Researcher: The target is bacterial ribose 5-phosphate isomerase B: MKVAIGADHAGYELKEEIKKLLKRKEIDFHDFGAHPPLDPEDDYPDFGVKVAEAVAEGAYERGILVCGAGVGMAMTANKVPGIRAAPCYETVTARLCRQHNNSNVLTLGARITDRGLAKKIVEEWLRTEFEGGRHKRRVDKIGQIEKNYGRLT

The starting design is a 91-residue minibinder: SNAFLASIAGFSPEQRKAKAEILKKRLIRRLNRYAKRANPYNRKRFERVIELLKAGGGLDEAERILQQAMKSGSAEAVIAYALLQKIMALQ

Structure prediction before any mutation:
């Protein structure tokens, strides 16, 4: 498994904690920034789009994005075709978005979620597999919606 | 990737050509964005790949240039390379 990871200035420290977790689990990853020196005026879409593109093209199997609330990163990543980004604030949502929604990008809010819980969310999300079956049919409908509107733009 | 190859397995030559043009335009847009923030060496590499893609040939040369940028540590080159591989698979 290869992971793309990124954060804005608000998510930087949690991103570094997650990188330590990935190293301990011997998971290959690439860090798309932010990197020191941090810019407190940076924009989360600039990091979010790179991670999302990396996953969408198949260079990385999964992505992890961190900002203040996690919502803006999810919105950003979901604009990239082929991405199913899920903001997760509890381990149950991390498990279910993998099992049922085949999420390929996890987003986290560093100002919302305790670091200990965020690490548990990441662990649950990384170890959980897509269940397929009826869930594949539903995920394929999300993909069809994306194709239909992509042709209009 | 295996998912991409499966998605094009039934394409006609016309469908392959049309898909390749869409992906080339996408790659050019991304390379322009990557070049703006690249160091001078990788900016020149990305600009050269853009020229090759616009000229309608030189995919093997584009691949070589992106591999050089990857070896230099460019994560953006890794993304561009993955998209170029899809374009080459459509040839």
């Amino acid at each position: 498994m290869k992971v793309a990871i990124g954060a804005d200035h608000a998510g930087y420290e949690l991103k570094e904690e997650i990188k330590k977790l990935l190293k301990r689990k011997e998971i290959d990853f690439h860090d798309f920034g932010a990197h020191p020196p941090l810019d407190p005026e940076d924009d989360y879409p600039d990091f979010g789009v790179k991670v999302a593109e990396a996953v969408a093209e198949g260079a990385y199997e999964r992505g992890i994005l961190v900002c203040g609330a996690g919502v803006g990163m999810a919105m950003t990543a979901n604009k990239v075709p082929g991405i199913r980004a899920a903001p997760c604030y509890e381990t149950v949502t991390a498990r279910l978005c993998r099992q049922h929604n085949n999420s390929n990008v996890l987003t986290l809010g560093a100002r919302i979620t305790d670091r200990g819980l965020a690490k548990k969310i990441v662990e649950e999300w990384l170890r959980t597999e897509f269940e397929g079956g009826r869930h594949k049919r539903r995920v394929d409908k999300i993909g069809q919606i994306e194709k239909n509107y992509g042709r209009l733009t | 990737s295996n998912a991409f190859l499966a998605s094009i397995a039934g394409f006609s030559p016309e469908q392959r050509k049309a898909k390749a043009e869409i992906l080339k335009k996408r790659l050019i847009r991304r390379l322009n964005r990557y070049a703006k923030r690249a160091n001078p060496y990788n900016r020149k590499r990305f600009e050269r790949v853009i020229e090759l893609l616009k000229a309608g040939g030189g995919l093997d040369e584009a691949e070589r240039i992106l591999q050089q940028a990857m070896k230099s540590g460019s994560a953006e080159a890794v993304i561009a390379y993955a998209l170029l591989q899809k374009i080459m698979a459509l040839q």

Where do they meet?

Modeller: The site centres on a target helix bearing V49, K50, E53, A54, A56 and E57, with D46, strand residue H30 and loop residue F32 nearby. The binder meets it with helices 2 and 5. All structures and binding effects here are computed, and only experiments could confirm them.

Researcher: Binder R33, on helix 2, forms a salt bridge with target E53. What does R33M do?

Modeller: Predicted binding is far weaker, and the binder has no reliable placement. Methionine is long but neutral, so the lost charge pair is the likely cause.

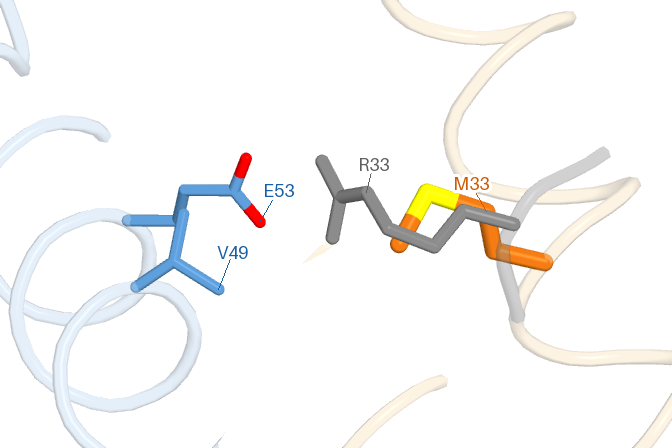
R33M near target V49 and E53, with the old side chain gray, the new one orange and target residues blue. These views use one predicted model apiece and draw its polar contacts as dashes; only those that persist from model to model count as bonds in the text.

Researcher: On helix 5, binder L83 rests against target E57. What about L83R?

Modeller: It is predicted to impair binding severely, and no convincing complex emerges. Arginine could in principle pair with glutamate, but there may be too little room here.

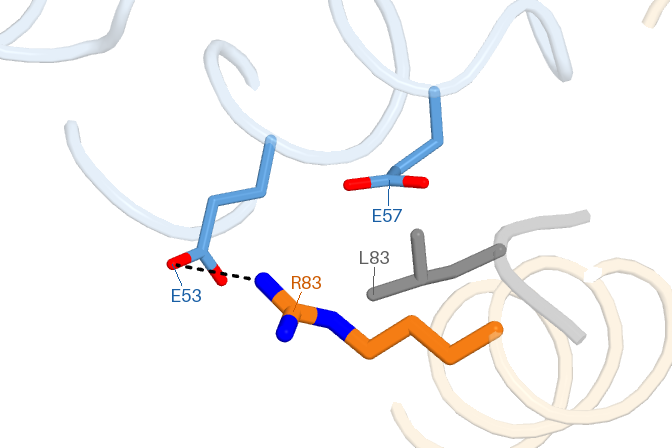
L83R beside target E53 and E57.

Researcher: Further along, binder K86 lies against target E57 and pairs with its charge. How does K86R fare?

Modeller: It underperforms badly in silico, leaving the binding mode uncertain. The charge is unchanged, so perhaps the broad guanidinium group cannot reproduce lysine's fit.

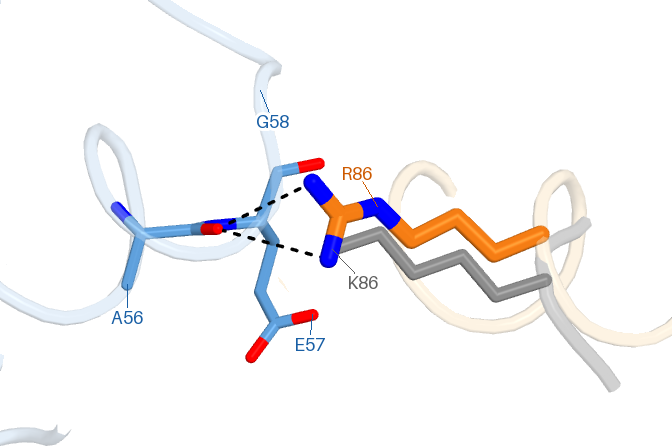
K86R with target A56, E57 and G58.

Researcher: And A35M, at a helix 2 position without lasting target contact?

Modeller: Predicted binding is about the same. Methionine makes no lasting contact either, and the starting design remains the running best.

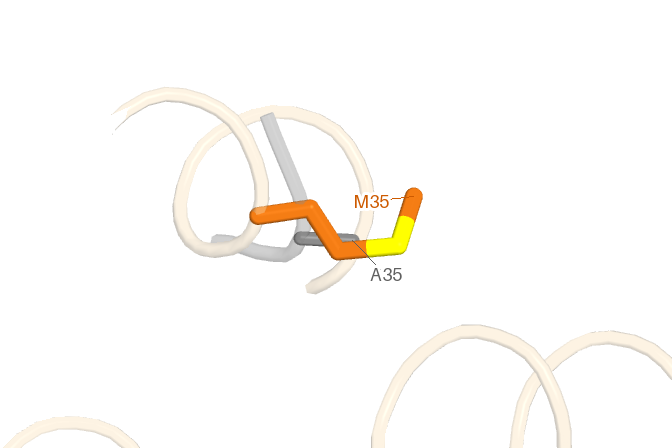
A35M, with no target residue close enough to be drawn.

Researcher: What if L83A shortens the leucine that leans on target E57?

Modeller: That is predicted to improve binding, and it becomes the running best. Alanine still touches E57, so its methyl group may supply the contact with less crowding.

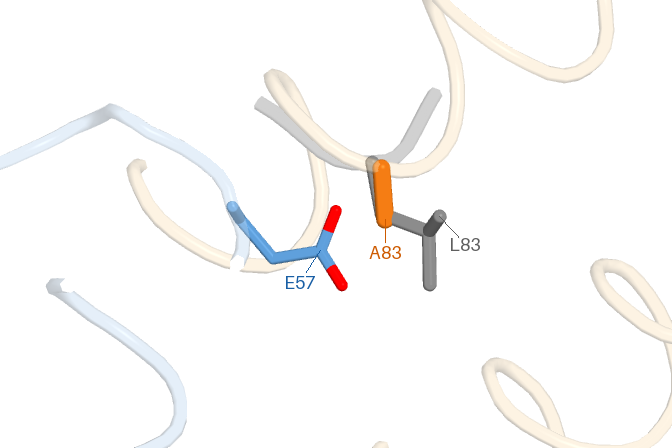
L83A next to target E57.

Researcher: Binder I22, on helix 2, has no stable contact with the target. What happens with I22D?

Modeller: It is expected to reduce affinity. Aspartate has no stable partner either, so the contacts do not explain the result, though aspartate is generally a poor helix former.

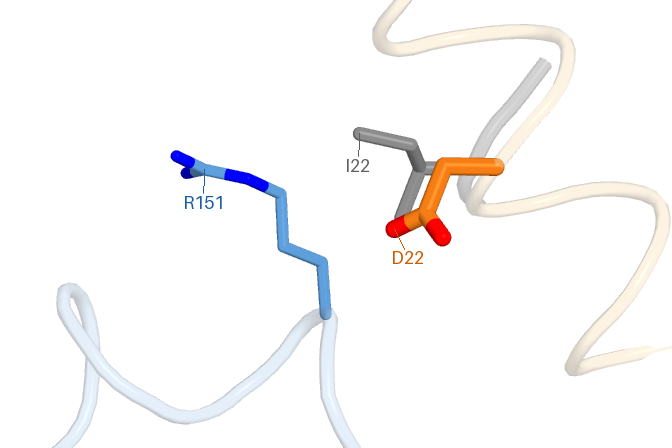
I22D with target R151.

Researcher: Binder R30, also on helix 2, lies against target E53 and E57 and forms salt bridges with them. What does R30M bring?

Modeller: It outperforms the running best in silico and is carried forward with L83A. Methionine gives up the salt bridges but stays against E53, while binder K86 gains a hydrogen bond to the backbone of target A56. The neighbouring side chains may settle better without the arginine.

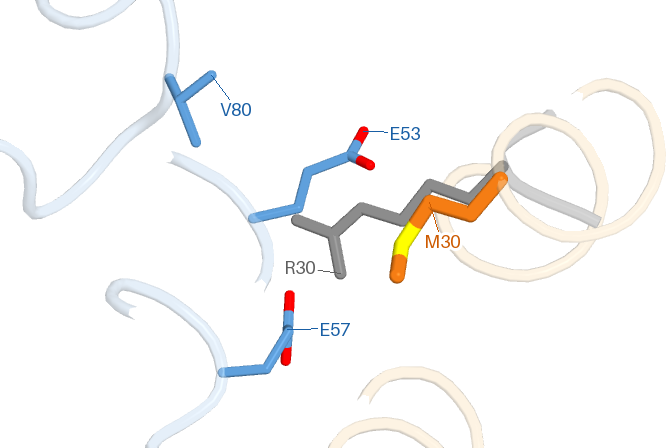
R30M among target E53, E57 and V80.

Researcher: Binder R26, a turn away, only grazes target E57 and P81. How about R26M?

Modeller: This variant is predicted to bind worse. Methionine keeps no regular target contact, and even a loosely placed positive charge may be useful near E57.

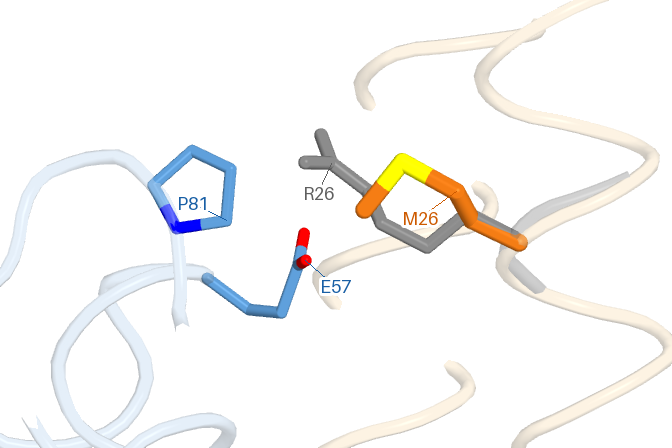
R26M near target E57 and P81.

Researcher: Binder A83 touches target E57. What is the effect of A83V?

Modeller: Predicted binding is much weaker. Valine still meets E57, but binder K86 loses its packing there and its hydrogen bond to target A56. Together with leucine and arginine, this suggests that side chains larger than alanine fit poorly.

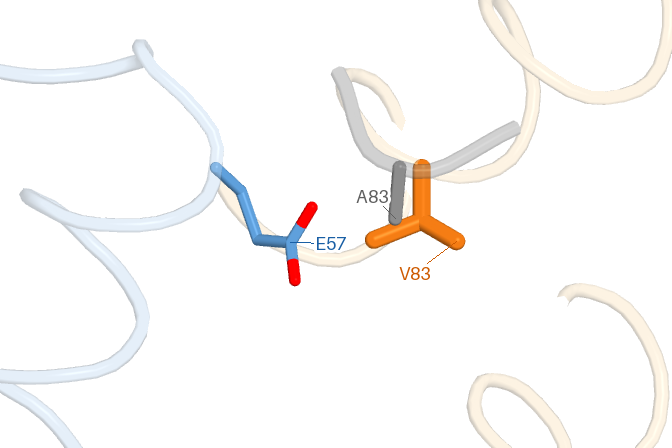
A83V beside target E57.

Researcher: Suppose R33Y replaces the arginine paired with target E53.

Modeller: The substitution is expected to reduce affinity sharply. Tyrosine hydrogen-bonds to target D46 and rests on V49, but these contacts apparently cannot make up for the salt bridge.

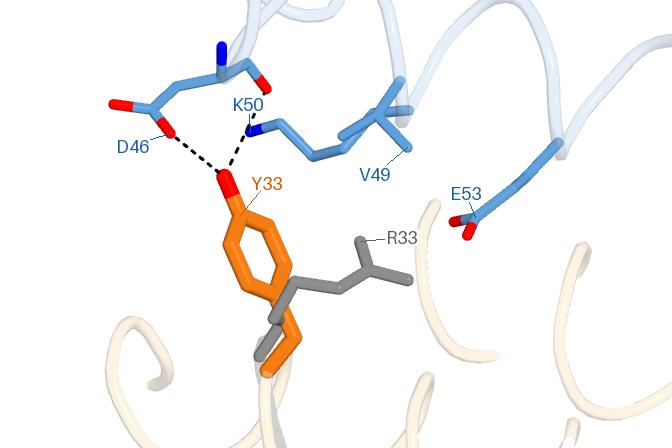
R33Y with target D46, V49, K50 and E53.

Researcher: Binder A82, on helix 5, sits against target E57. What does A82K do?

Modeller: It is predicted to bind far worse, with no well-defined docking. A long lysine probably cannot fit where the methyl group sits, despite its complementary charge.

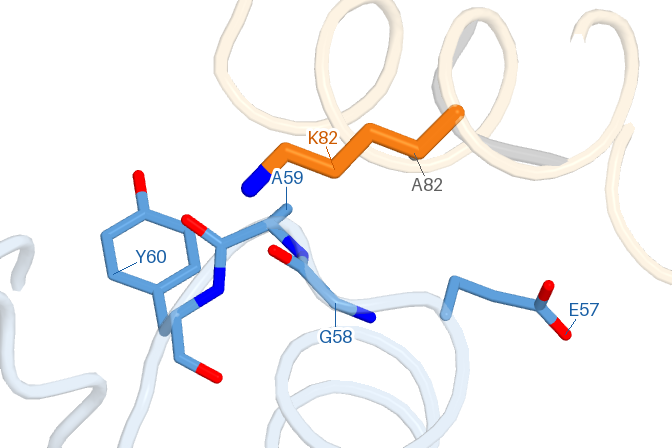
A82K laid onto the earlier design's pose, near target E57, G58, A59 and Y60.

Researcher: What about R33I, putting a branched hydrophobic residue in place of target E53's salt-bridge partner?

Modeller: It underperforms by a wide margin in silico, and the binder cannot be placed reliably. Methionine, tyrosine and isoleucine differ in shape but all lack a positive charge, which seems to be what this position needs.

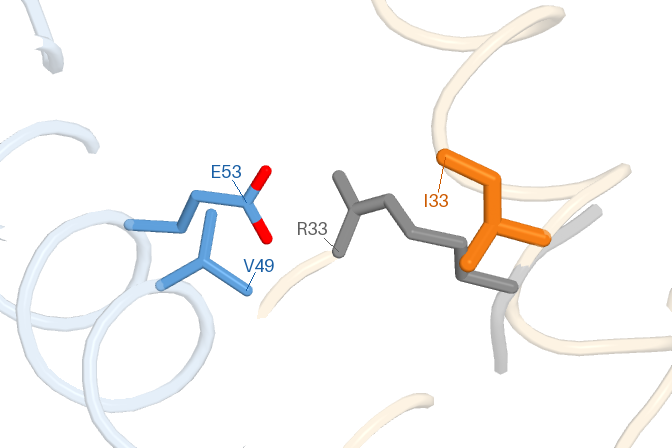
R33I near target V49 and E53.

Researcher: Binder R37, on helix 2, pairs with target D46 in the starting design but only brushes it in the running best. What comes of R37E?

Modeller: Predicted binding is far stronger, and R37E joins R30M and L83A in the running best. Glutamate forms a salt bridge with target K50. Reversing the charge appears to exchange a marginal contact for a better-placed partner.

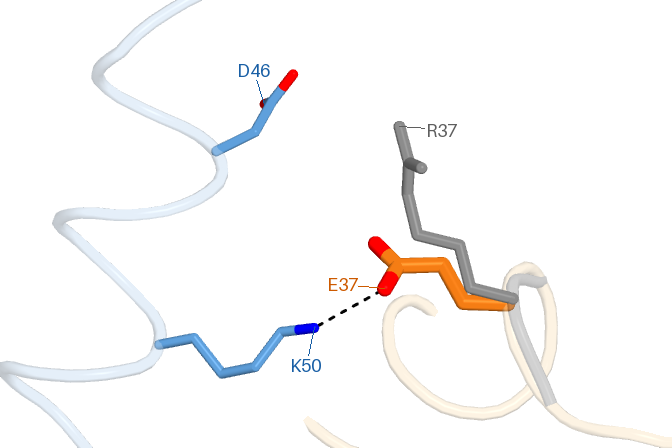
R37E with target D46 and K50.

Researcher: Binder M30 rests on target E53. How does the M30Y trial go?

Modeller: It is predicted to impair binding greatly. Tyrosine still touches E53, and binder K86 gains a hydrogen bond to the backbone of target E57. However, binder E76 loses its packing and salt bridge with target K50, and binder I79 loses contact with E53. The rigid ring may displace helix 5.

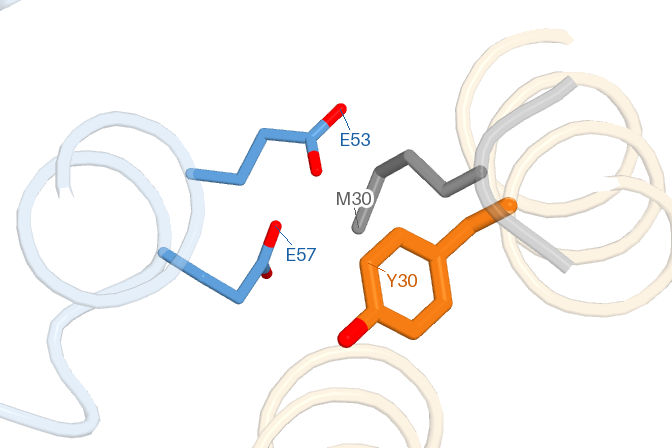
M30Y beside target E53 and E57.

Researcher: Binder I79, on helix 5, nestles among target F32, E53, A54 and E57. And I79S?

Modeller: A large drop in affinity is expected, and no dependable bound arrangement appears. Small, polar serine probably leaves this patch of nonpolar atoms uncovered.

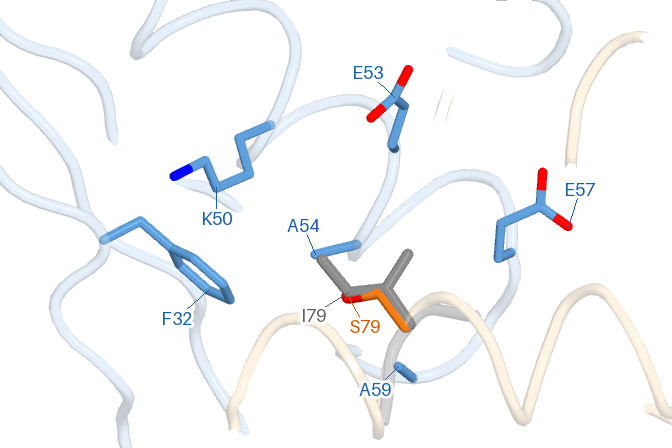
I79S laid onto the earlier design's pose, with target F32, K50, E53, A54, E57 and A59.

Researcher: What if M30L changes the methionine lying against target E53?

Modeller: The variant is predicted to bind worse. Leucine reaches both E53 and E57, but binder E76 no longer packs against target K50. As with tyrosine, a less adaptable side chain may disturb contacts elsewhere.

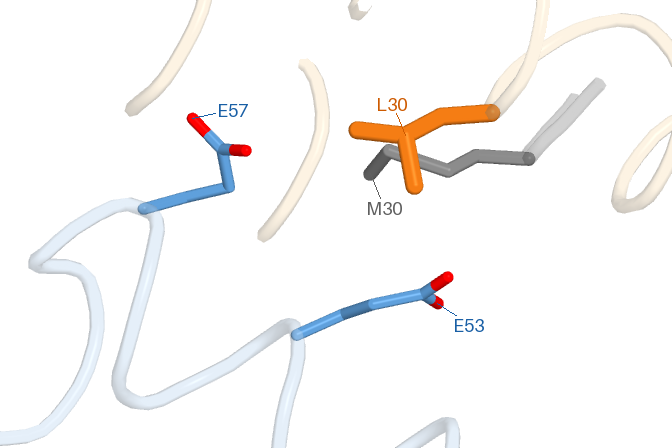
M30L near target E53 and E57.

Researcher: Binder E37 has its salt bridge with target K50. What does E37Y do?

Modeller: It underperforms the running best in silico. Tyrosine finds no consistent target contact, which supports the idea that glutamate's value lies in its pairing with K50.

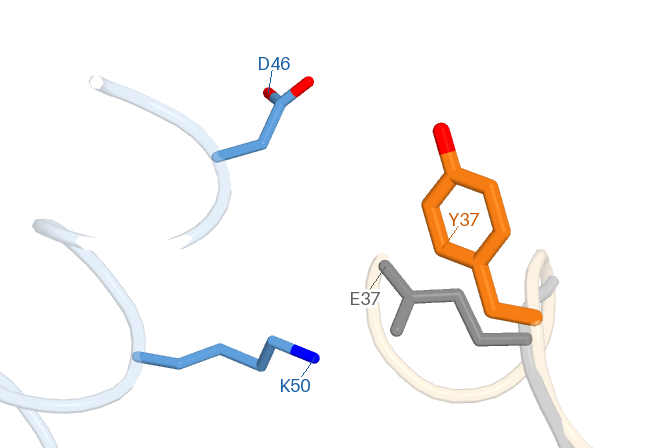
E37Y with target D46 and K50.

Researcher: Which design ranks highest overall?

Modeller: The one carrying R30M, R37E and L83A, which has a confidently modelled interface and is predicted to bind far better than the start: SNAFLASIAGFSPEQRKAKAEILKKRLIRMLNRYAKEANPYNRKRFERVIELLKAGGGLDEAERILQQAMKSGSAEAVIAYAALQKIMALQ

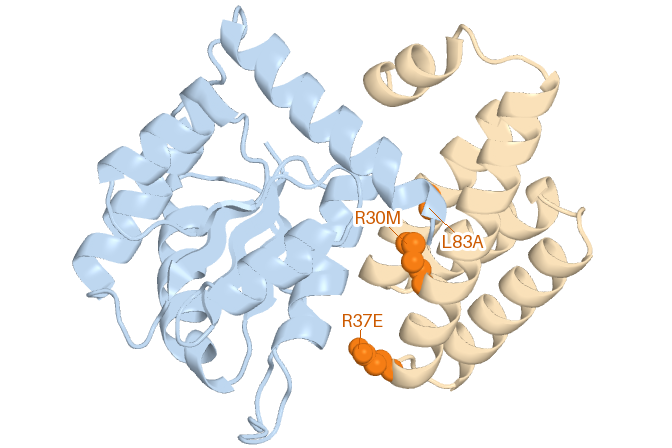
The whole final complex, with the target pale blue, the binder pale orange and the side chains from R30M, R37E and L83A as orange spheres.

Researcher: So what does this target want from a binder?

Modeller: The predictions favor a close-fitting nonpolar centre on helix 5. Binder I79 supplies hydrophobic bulk against target F32, E53, A54 and E57, while binder A82 and A83 stay small against E57. On helix 2, flexible, unbranched M30 suits the space beside target E53 better than arginine, leucine or tyrosine.

Around that centre, they favor charges matched to particular partners: binder R33 with target E53, binder E37 with target K50, and binder R26 and K86 with target E57. K86 also reaches the backbone of target A56. Binder Y34, A75 and E76 contact target E53, F32 and K50 respectively, though no trial tests them directly.

The predictions argue against enlarging binder positions 82 or 83, making 79 small and polar, removing the charges at 26, 33 or 37, or placing aspartate at 22 or arginine at 86. Although the site is largely acidic, a positive charge appears to help only where its side chain also fits.